The target was the archaeal biotin carboxyl carrier protein of acetyl-CoA carboxylase: MTDIRTVIIDGEEFSVEIETDGDKYLATIDGQTFSFSIPDAKNNAPRKRGSGGKRKRSGTVSASMPGKVVTVEVRVGDKVQEGQTILILEAMKMQNEVAAPITGIVSKVSCEDGMSVEANVPLVVIDPIDENED

The starting binder was an antibody Fv: VH: QVQLVESGGGVVQPGRSLRLSCAASGFTFSDYPMHWVRQAPGKGLEWVAIIFGSGRVTYYADSVKGRFTISRDNSKNTLHLQMNSLRAEDTAIYYCARAFYGKSPKRGFYGMDVWGQGTTVTVSS VL: QSVLTQPPSVSEAPRQRVTISCSGSSSNIGRHDVNWYQQFPGKAPKLLIYYNNERPSGVSDRFSGSKSGTSASLAISGLQSEDEAYYYCAAADSKINGAVFGGGTKLTVL

Here is the predicted structure of the unmutated complex.
């Protein structure tokens, strides 16, 4: 899932794809991708904060724009891996796979097949687990 | 050694409260959803409640909603069940149990692989 | 009133095979894997089968499980007197987001 924002640079509008890569952000402009982090960043990505001591990432998954849930791929109690598809969302006549932002246990599902959803409405909550990937 | 030990049971009159505790050891407590399950004398198992790893999401059986509260303290590896407005039908052995989610499956399930010994609650006038 | 339906008792001679049925609905067994628990008198339940037909380490291959539609079955082959116990099926249930149990089946080895 990527977040798309419009920015103005020197009076021109550009569409920027922003996605999270661990505790950093990736911005894609005109096919070029930049990696950055934001000092004192508490306000640059919804519901995401950089690591400090203990990781306290919210596993809340929301729609980035209004749309319709096509399929919900997970249920309460399911173990999911980061990047695993958890639902398919139709927005702007395109179907998009929405991925788990963390590895964990699905604790809440607030959507169902065919449901219309608004932007930033929580759809799935994932409780993180400290799993070694080896 | 993975272990769960319940405590806090006793004999109380209807309408009173009890708080059960479950001490966990031998595993990363915060990684696991935890259950309370009860068994009335001579009866089968009845699921009571679940709490997920962070402690923020809980679900309850209809028979206890509004009266019981499940909680956890991950810093102390303890699970709790606050039981208010107790009724005679709440008389049971109360077990805490750990949710099992297997070696490498892509999904968890509500299997309960580790159980405590149980603590007895008797609600009697 | 158990959510899942099991026979109250089954019996069979030593060395024979017995099955224990478990019937549920679309919100539980129809959507979720089935677990089985063994419980001896005065003891806590023990996980016997998970994911419909998988055995935890230390559980004999004489125990096996299956699931079809909204029903499940536990089979015990080569019955031994040590198998006398109560057996419970369980599954998650999407209506409550928790677990549901069968009423339990007492197995008697004749």
């Amino acid at each position: 899932m990527t977040d798309i924002r419009t920015v103005i640079i020197d009076g021109e509008e550009f569409s920027v794809e922003i996605e999270t890569d661990g505790d950093k952000y990736l911005a894609t402009i005109d096919g070029q991708t930049f990696s950055f982090s934001i000092p004192d960043a508490k306000n640059n990505a919804p519901r995401k904060r950089g690591s400090g001591g203990k990781r306290k990432r919210s596993g809340t998954v929301s729609a980035s724009m209004p749309g319709k849930v096509v399929t919900v791929e997970v249920r309460v109690g399911d173990k999911v891996q980061e990047g695993q598809t958890i639902l398919i969302l139709e927005a702007m006549k395109m179907q998009n796979e929405v991925a788990a932002p963390i590895t964990g246990i699905v604790s809440k599902v607030s959507c169902e097949d065919g449901m219309s959803v608004e932007a930033n409405v929580p759809l799935v909550v994932i409780d993180p687990i400290d799993e070694n990937e080896d | 050694q993975v272990q769960l030990v319940e405590s806090g049971g006793g004999v109380v009159q209807p309408g009173r409260s009890l708080r059960l505790s479950c001490a966990a050891s031998g595993f990363t407590f915060s990684d696991y959803p935890m259950h309370w399950v009860r068994q009335a004398p001579g009866k089968g198992l009845e699921w009571v409640a679940i709490i997920f790893g962070s402690g923020r999401v809980t679900y309850y059986a209809d028979s206890v909603k509004g009266r019981f509260t499940i909680s956890r303290d991950n810093s102390k590896n303890t699970l709790h069940l606050q039981m208010n407005s107790l009724r005679a039908e709440d008389t049971a052995i109360y077990y805490c149990a750990r949710a099992f989610y297997g070696k490498s499956p892509k999904r968890g399930f509500y299997g309960m692989d580790v159980w405590g010994q149980g603590t007895t609650v008797t609600v009697s006038s | 009133q158990s959510v899942l339906t099991q026979p109250p008792s089954v019996s069979e001679a030593p060395r024979q095979r017995v099955t224990i049925s478990c019937s549920g609905s679309s919100s539980n067994i129809g959507r979720h894997d089935v677990n089985w628990y063994q419980q001896f008198p005065g003891k806590a339940p023990k996980l016997l089968i998970y994911y419909n037909n998988e055995r935890p380490s230390g559980v004999s291959d004489r125990f096996s499980g299956s699931k079809s539609g909204t029903s499940a079955s536990l089979a015990i082959s080569g019955l031994q007197s040590e198998d006398e116990a109560y057996y419970y099926c369980a599954a998650a249930d999407s209506k409550i987001n928790g677990a549901v149990f069968g009423g339990g089946t007492k197995l008697t080895v004749l």

The site comprised target residues R75 to K79, the strand bearing I105 and S107, and an acidic stretch around D127 and D130. HC and LC mark the antibody's heavy and light chains, each numbered sequentially; unprefixed residues belong to the target. Nothing was tested at the bench: all structures and binding outcomes came from a model.

## Step 1: HC P105→E/R107→N

In CDR-H3, HC P105 grazed K79, while HC R107 rested on D78 near the like-charged R75. The variant was a far poorer predicted binder than the starting design. It had no reliable pose, leaving the cause uncertain, though losing proline's rigidity may have unsettled the loop.

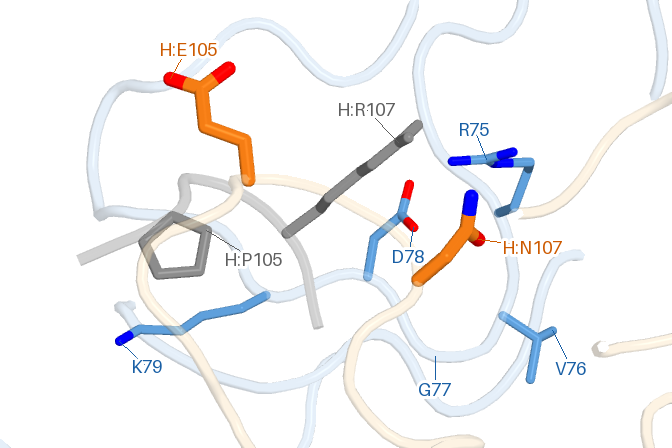
HC P105→E/R107→N overlaid on the earlier pose near R75, D78 and K79, with old side chains gray, new ones orange and target residues blue. Each close-up shows one of several predicted models, with close polar atoms joined by dashes; a bond that most other predictions lack is treated as absent in the text.

## Step 2: HC F52→P/LC N97→F

HC F52 in CDR-H2 lay against V76, I105 and S107, and LC N97 in CDR-L3 also touched V76. This pair was computed to be strongly unfavorable. No convincing complex emerged. Proline would remove a broad aromatic surface and constrain the backbone, although the bulkier light-chain residue could also have interfered.

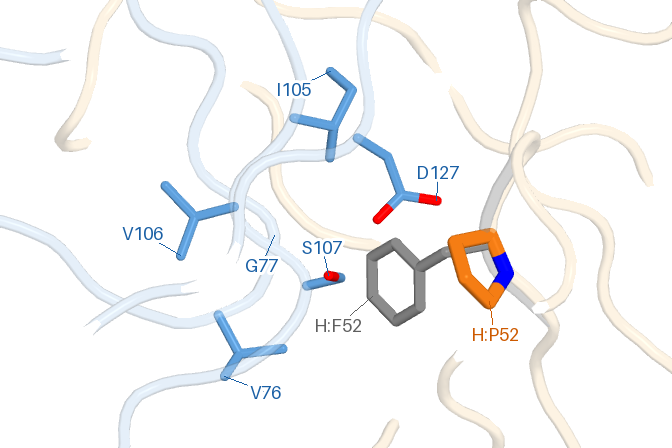
HC F52→P overlaid on the earlier pose beside V76, I105 and S107.

## Step 3: HC D31→N/F109→A

HC D31 in CDR-H1 contacted I129 and D130, hydrogen-bonding to the D130 backbone despite their shared negative charge. HC F109 in CDR-H3 only brushed G77. The result was a better predicted binder and became the best design so far.

HC N31 kept the hydrogen bond and the I129 contact, while HC A109 made a backbone-to-backbone bond with G77. HC T28 reached E133 and HC Y32 engaged D134, though HC Y101 left K79. Relief of charge repulsion and a closer backbone approach were both plausible causes.

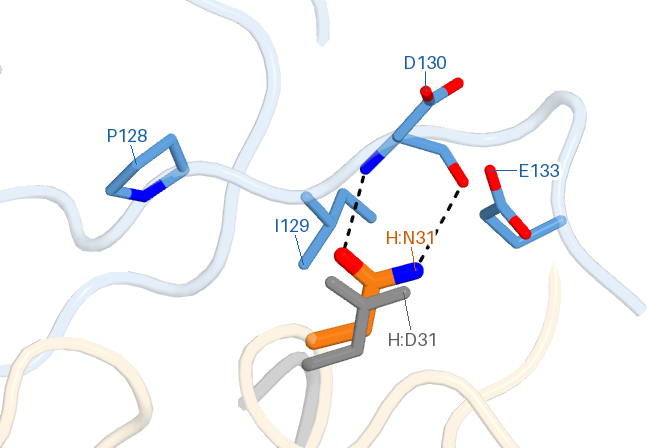
HC D31→N beside I129, D130 and E133.

## Step 4: HC F52→M/LC R31→M

HC F52 spanned V76, I105 and S107; LC R31 in CDR-L1 bonded through its backbone to R75. The exchange was computed to be unfavorable. LC M31 kept its bond and added packing on R75, but HC M52 retained only S107, and HC T28 lost E133. A flexible chain probably covered the hydrophobic patch less well than a flat ring.

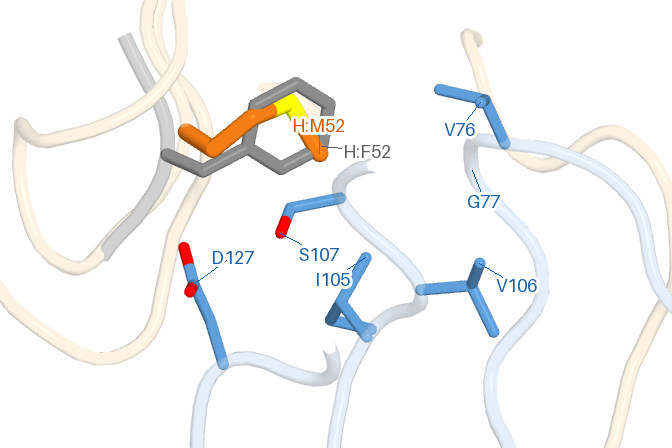
HC F52→M beside V76, I105 and S107.

## Step 5: HC Y59→L/K103→R

HC Y59 in CDR-H2 hydrogen-bonded to the S107 backbone, and HC K103 in CDR-H3 had only a glancing contact with K79. Together the mutations gave a much poorer predicted binder, whose placement was uncertain. Leucine has no hydroxyl to make that bond, a likelier explanation than the conservative change to arginine.

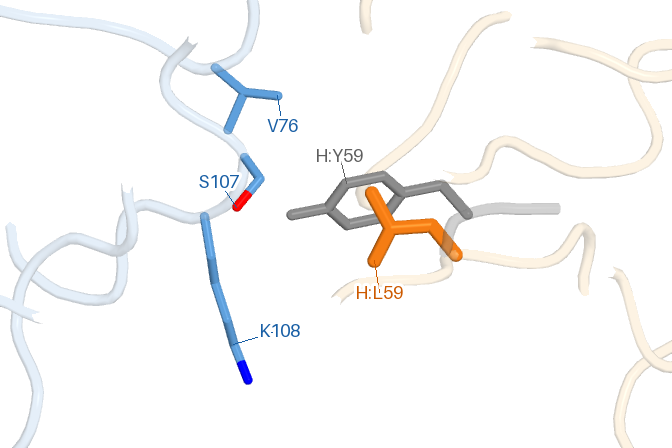
HC Y59→L near V76, S107 and K108.

## Step 6: HC G53→V/Y59→S

The backbone of HC G53 bonded to D127, further along CDR-H2 from the bond between HC Y59 and S107. These mutations were computed to be highly unfavorable, and the model settled on no dependable pose. Valine may have crowded the approach to D127, while serine was probably too short to stand in for tyrosine.

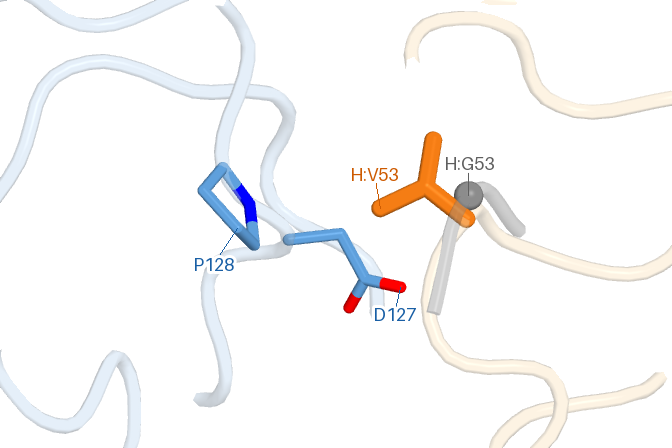
HC G53→V overlaid on the earlier pose near D127 and P128.

## Step 7: HC R56→K/A109→P

HC R56 in CDR-H2 skimmed T60, V125 and I126, and HC A109 shared a backbone bond with G77. The variant was a poorer predicted binder. HC K56 held no persistent contact. HC P109 packed against G77 and I105 but lost the bond, consistent with proline's lack of an amide hydrogen. CDR-H3 gained contacts with K79, while CDR-H1 lost its E133 contact and its bond to D134.

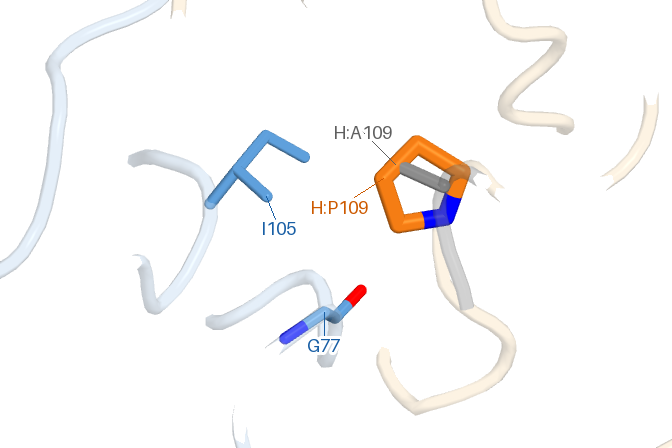
HC A109→P beside G77 and I105.

## Step 8: HC G53→N/V57→L

HC G53 offered its backbone to D127, and HC V57 sat against S107 and K108. This combination was computed to be very unfavorable. With no trustworthy pose, the reason could only be inferred: as in step 6, adding a side chain at HC 53 may have distorted a closely fitted turn.

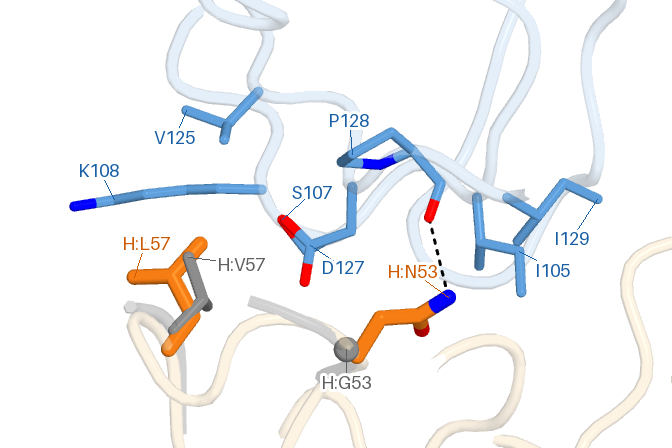
HC G53→N/V57→L near S107, K108 and D127.

## Step 9: HC F27→N/G108→T

HC F27 in CDR-H1 lightly touched D134, as HC G108 in CDR-H3 did G77. Predicted binding was essentially unchanged, and the step 3 design was kept. HC N27 grazed E133, HC T108 packed on G77, and HC Y32 stopped packing on D134. Either both positions were tolerant or small effects cancelled.

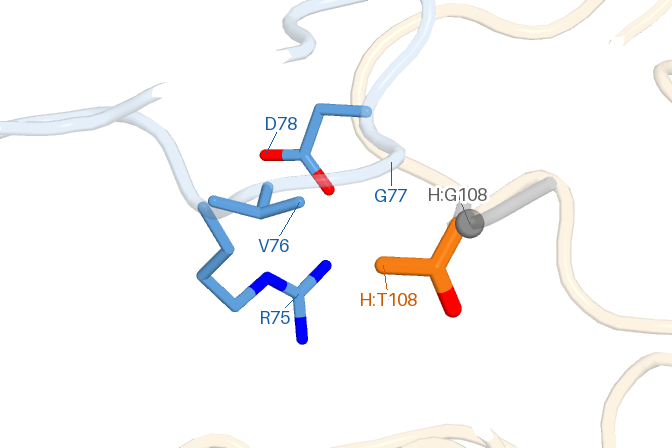
HC G108→T near R75 to D78, with the old binder overlaid on the new pose.

## Step 10: HC R107→G/A109→G

HC R107 by now only skirted G77, D78 and K79, while HC A109 bonded to the G77 backbone. A poorer predicted binder resulted. HC G109 preserved the bond and HC G107 stayed marginal. HC Y101 regained K79, but HC Y32 lost D134 and LC N97 lost V76. The added glycines may have made CDR-H3 too flexible.

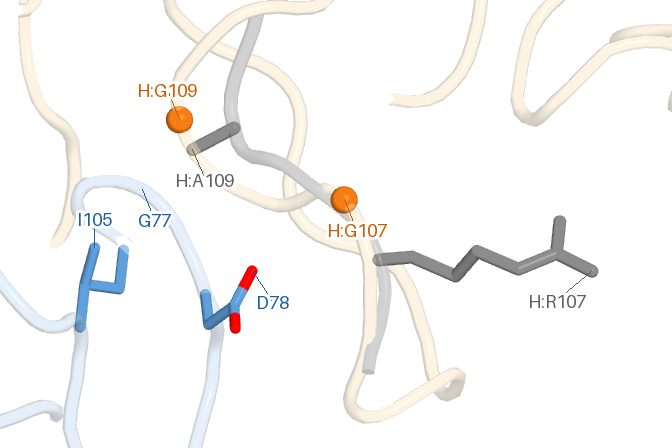
HC R107→G/A109→G near G77, D78 and I105.

## Step 11: HC S54→N/Y101→L

HC S54 in CDR-H2 held D127 through both backbone and side chain; HC Y101 in CDR-H3 bridged I105 and I129. Replacing them was computed to be unfavorable. HC N54 hardly reached D127, and HC L101 kept only I105. Serine's short hydroxyl and tyrosine's long ring apparently fitted geometries that their replacements could not.

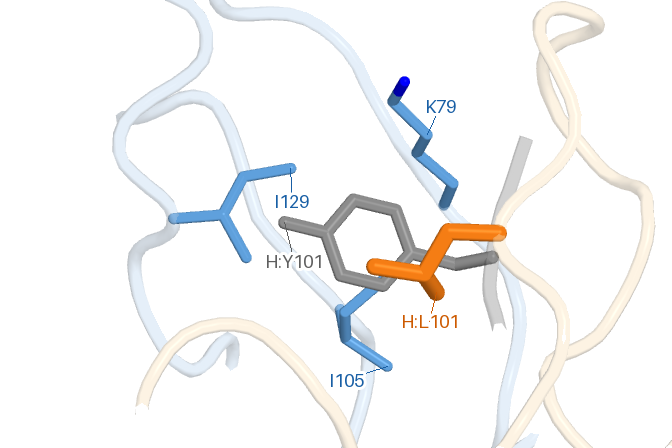
HC Y101→L near K79, I105 and I129.

## Step 12: HC F52→P/R107→L

HC F52 covered V76, I105 and S107, whereas HC R107 lay loosely along G77 to K79. The variant was a far poorer predicted binder and could not be placed with confidence. Proline at HC 52, shared with step 2, was the natural suspect, although no HC 107 replacement had fared well either.

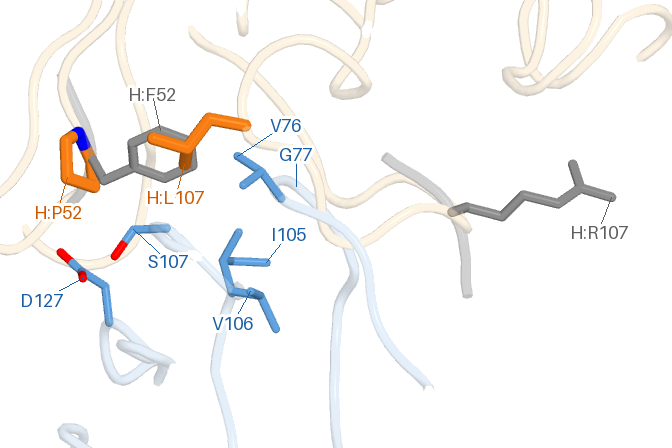
HC F52→P/R107→L overlaid on the earlier pose near V76, G77, I105 and S107.

## Step 13: HC Y32→M/LC R31→M

HC Y32 in CDR-H1 packed against D134 and hydrogen-bonded to it; the LC R31 backbone bonded to R75. The pair was computed to be strongly unfavorable. LC M31 kept its bond, but HC M32 made no lasting contact. HC Y101 regained K79, and HC R107 moved against the like-charged R75. That repulsion and the lost tyrosine may have contributed, without clearly explaining so large a drop.

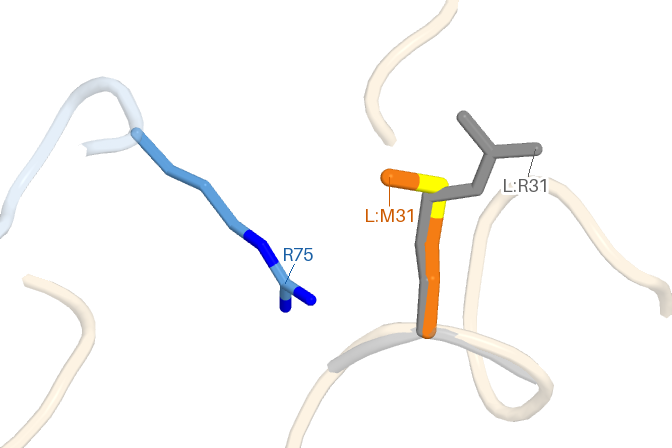
LC R31→M beside R75, with the old binder overlaid on the new pose.

## Step 14: HC Y110→W/LC H32→Y

HC Y110 in CDR-H3 rested on G77, and LC H32 in CDR-L1 on R75. The change was computed to be favorable, and this variant became the best design so far.

HC W110 covered both V76 and G77 and hydrogen-bonded to the V76 backbone, as its larger ring and indole NH would allow. LC Y32 still packed on R75, whose guanidinium suits an aromatic partner. HC Y101 regained K79 and HC K106 reached Q84, while HC Y32 let go of D134. The contacts pointed toward tryptophan, but neither mutation was tried alone.

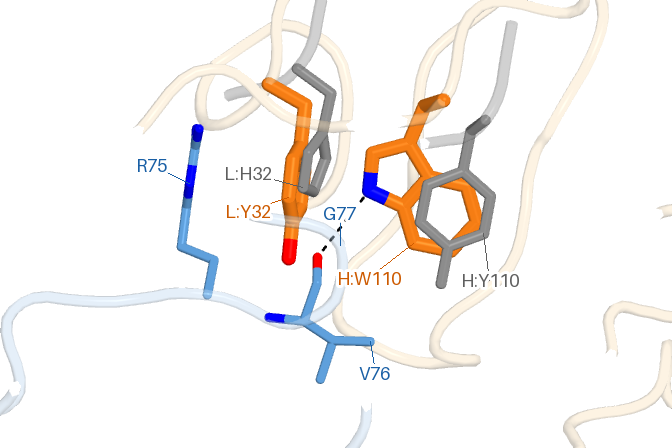
HC Y110→W/LC H32→Y beside R75, V76 and G77.

## Step 15: HC Y101→E/LC R31→S

HC Y101 now lay across K79, I105 and I129, and LC R31 both packed on R75 and bonded to it through the backbone. This variant was a much poorer predicted binder.

HC E101 formed a salt bridge with K79 but gave up the packing and approached the like-charged D134. LC S31 kept only its backbone bond. Despite new contacts at G77 and I105, the backbone bonds from HC G53 to D127, HC G102 to K79 and HC K106 to R75 disappeared. The ion pair probably could not repay these losses.

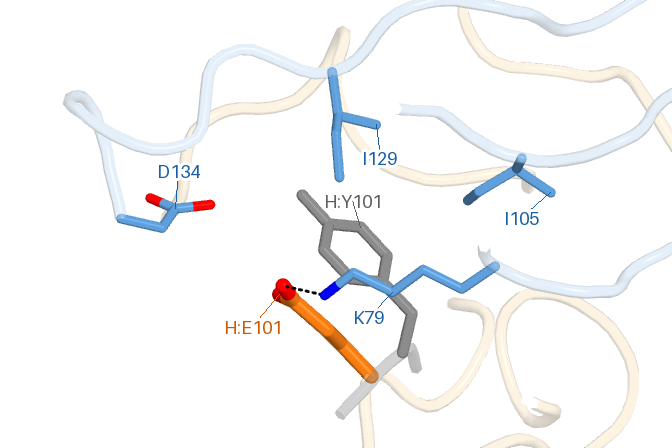
HC Y101→E near K79, I105, I129 and D134.

## The final design

The best design overall came from step 14 and carried HC D31→N/F109→A/Y110→W and LC H32→Y. It was a far better predicted binder than the start, with a confidently modelled interface.

Its sequence was: VH: QVQLVESGGGVVQPGRSLRLSCAASGFTFSNYPMHWVRQAPGKGLEWVAIIFGSGRVTYYADSVKGRFTISRDNSKNTLHLQMNSLRAEDTAIYYCARAFYGKSPKRGAWGMDVWGQGTTVTVSS VL: QSVLTQPPSVSEAPRQRVTISCSGSSSNIGRYDVNWYQQFPGKAPKLLIYYNNERPSGVSDRFSGSKSGTSASLAISGLQSEDEAYYYCAAADSKINGAVFGGGTKLTVL

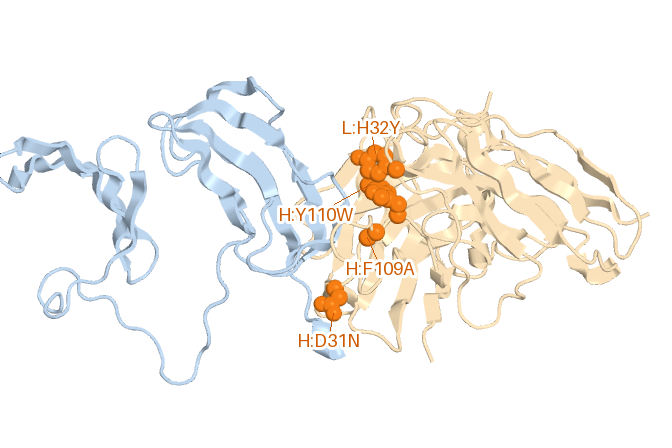
The final complex, with the target pale blue, the binder pale orange and side chains that differ from the start as orange spheres.

## What the target wants

Because mutations came in pairs, individual preferences remained inferences. The predictions favored aromatic cover for the hydrophobic residues: HC F52 over V76 and I105, HC Y101 across I105 and I129, and HC W110 on V76 and G77, with LC Y32 against R75.

They also favored hydrogen bonds to exposed target backbone: from the CDR-H3 main chain to G77 and K79, from HC Y59 to S107, and from a neutral HC N31 to D130. D127 was best served by the small HC G53 and HC S54, with HC R56 adding a salt bridge in the final model. Contact with D134 appeared dispensable.

The predictions argued against acidic side chains near D130 or D134, added bulk at HC 53 or 54, proline at HC 52 or 109, extra glycines in CDR-H3, and trading the central aromatic rings for smaller or charged side chains.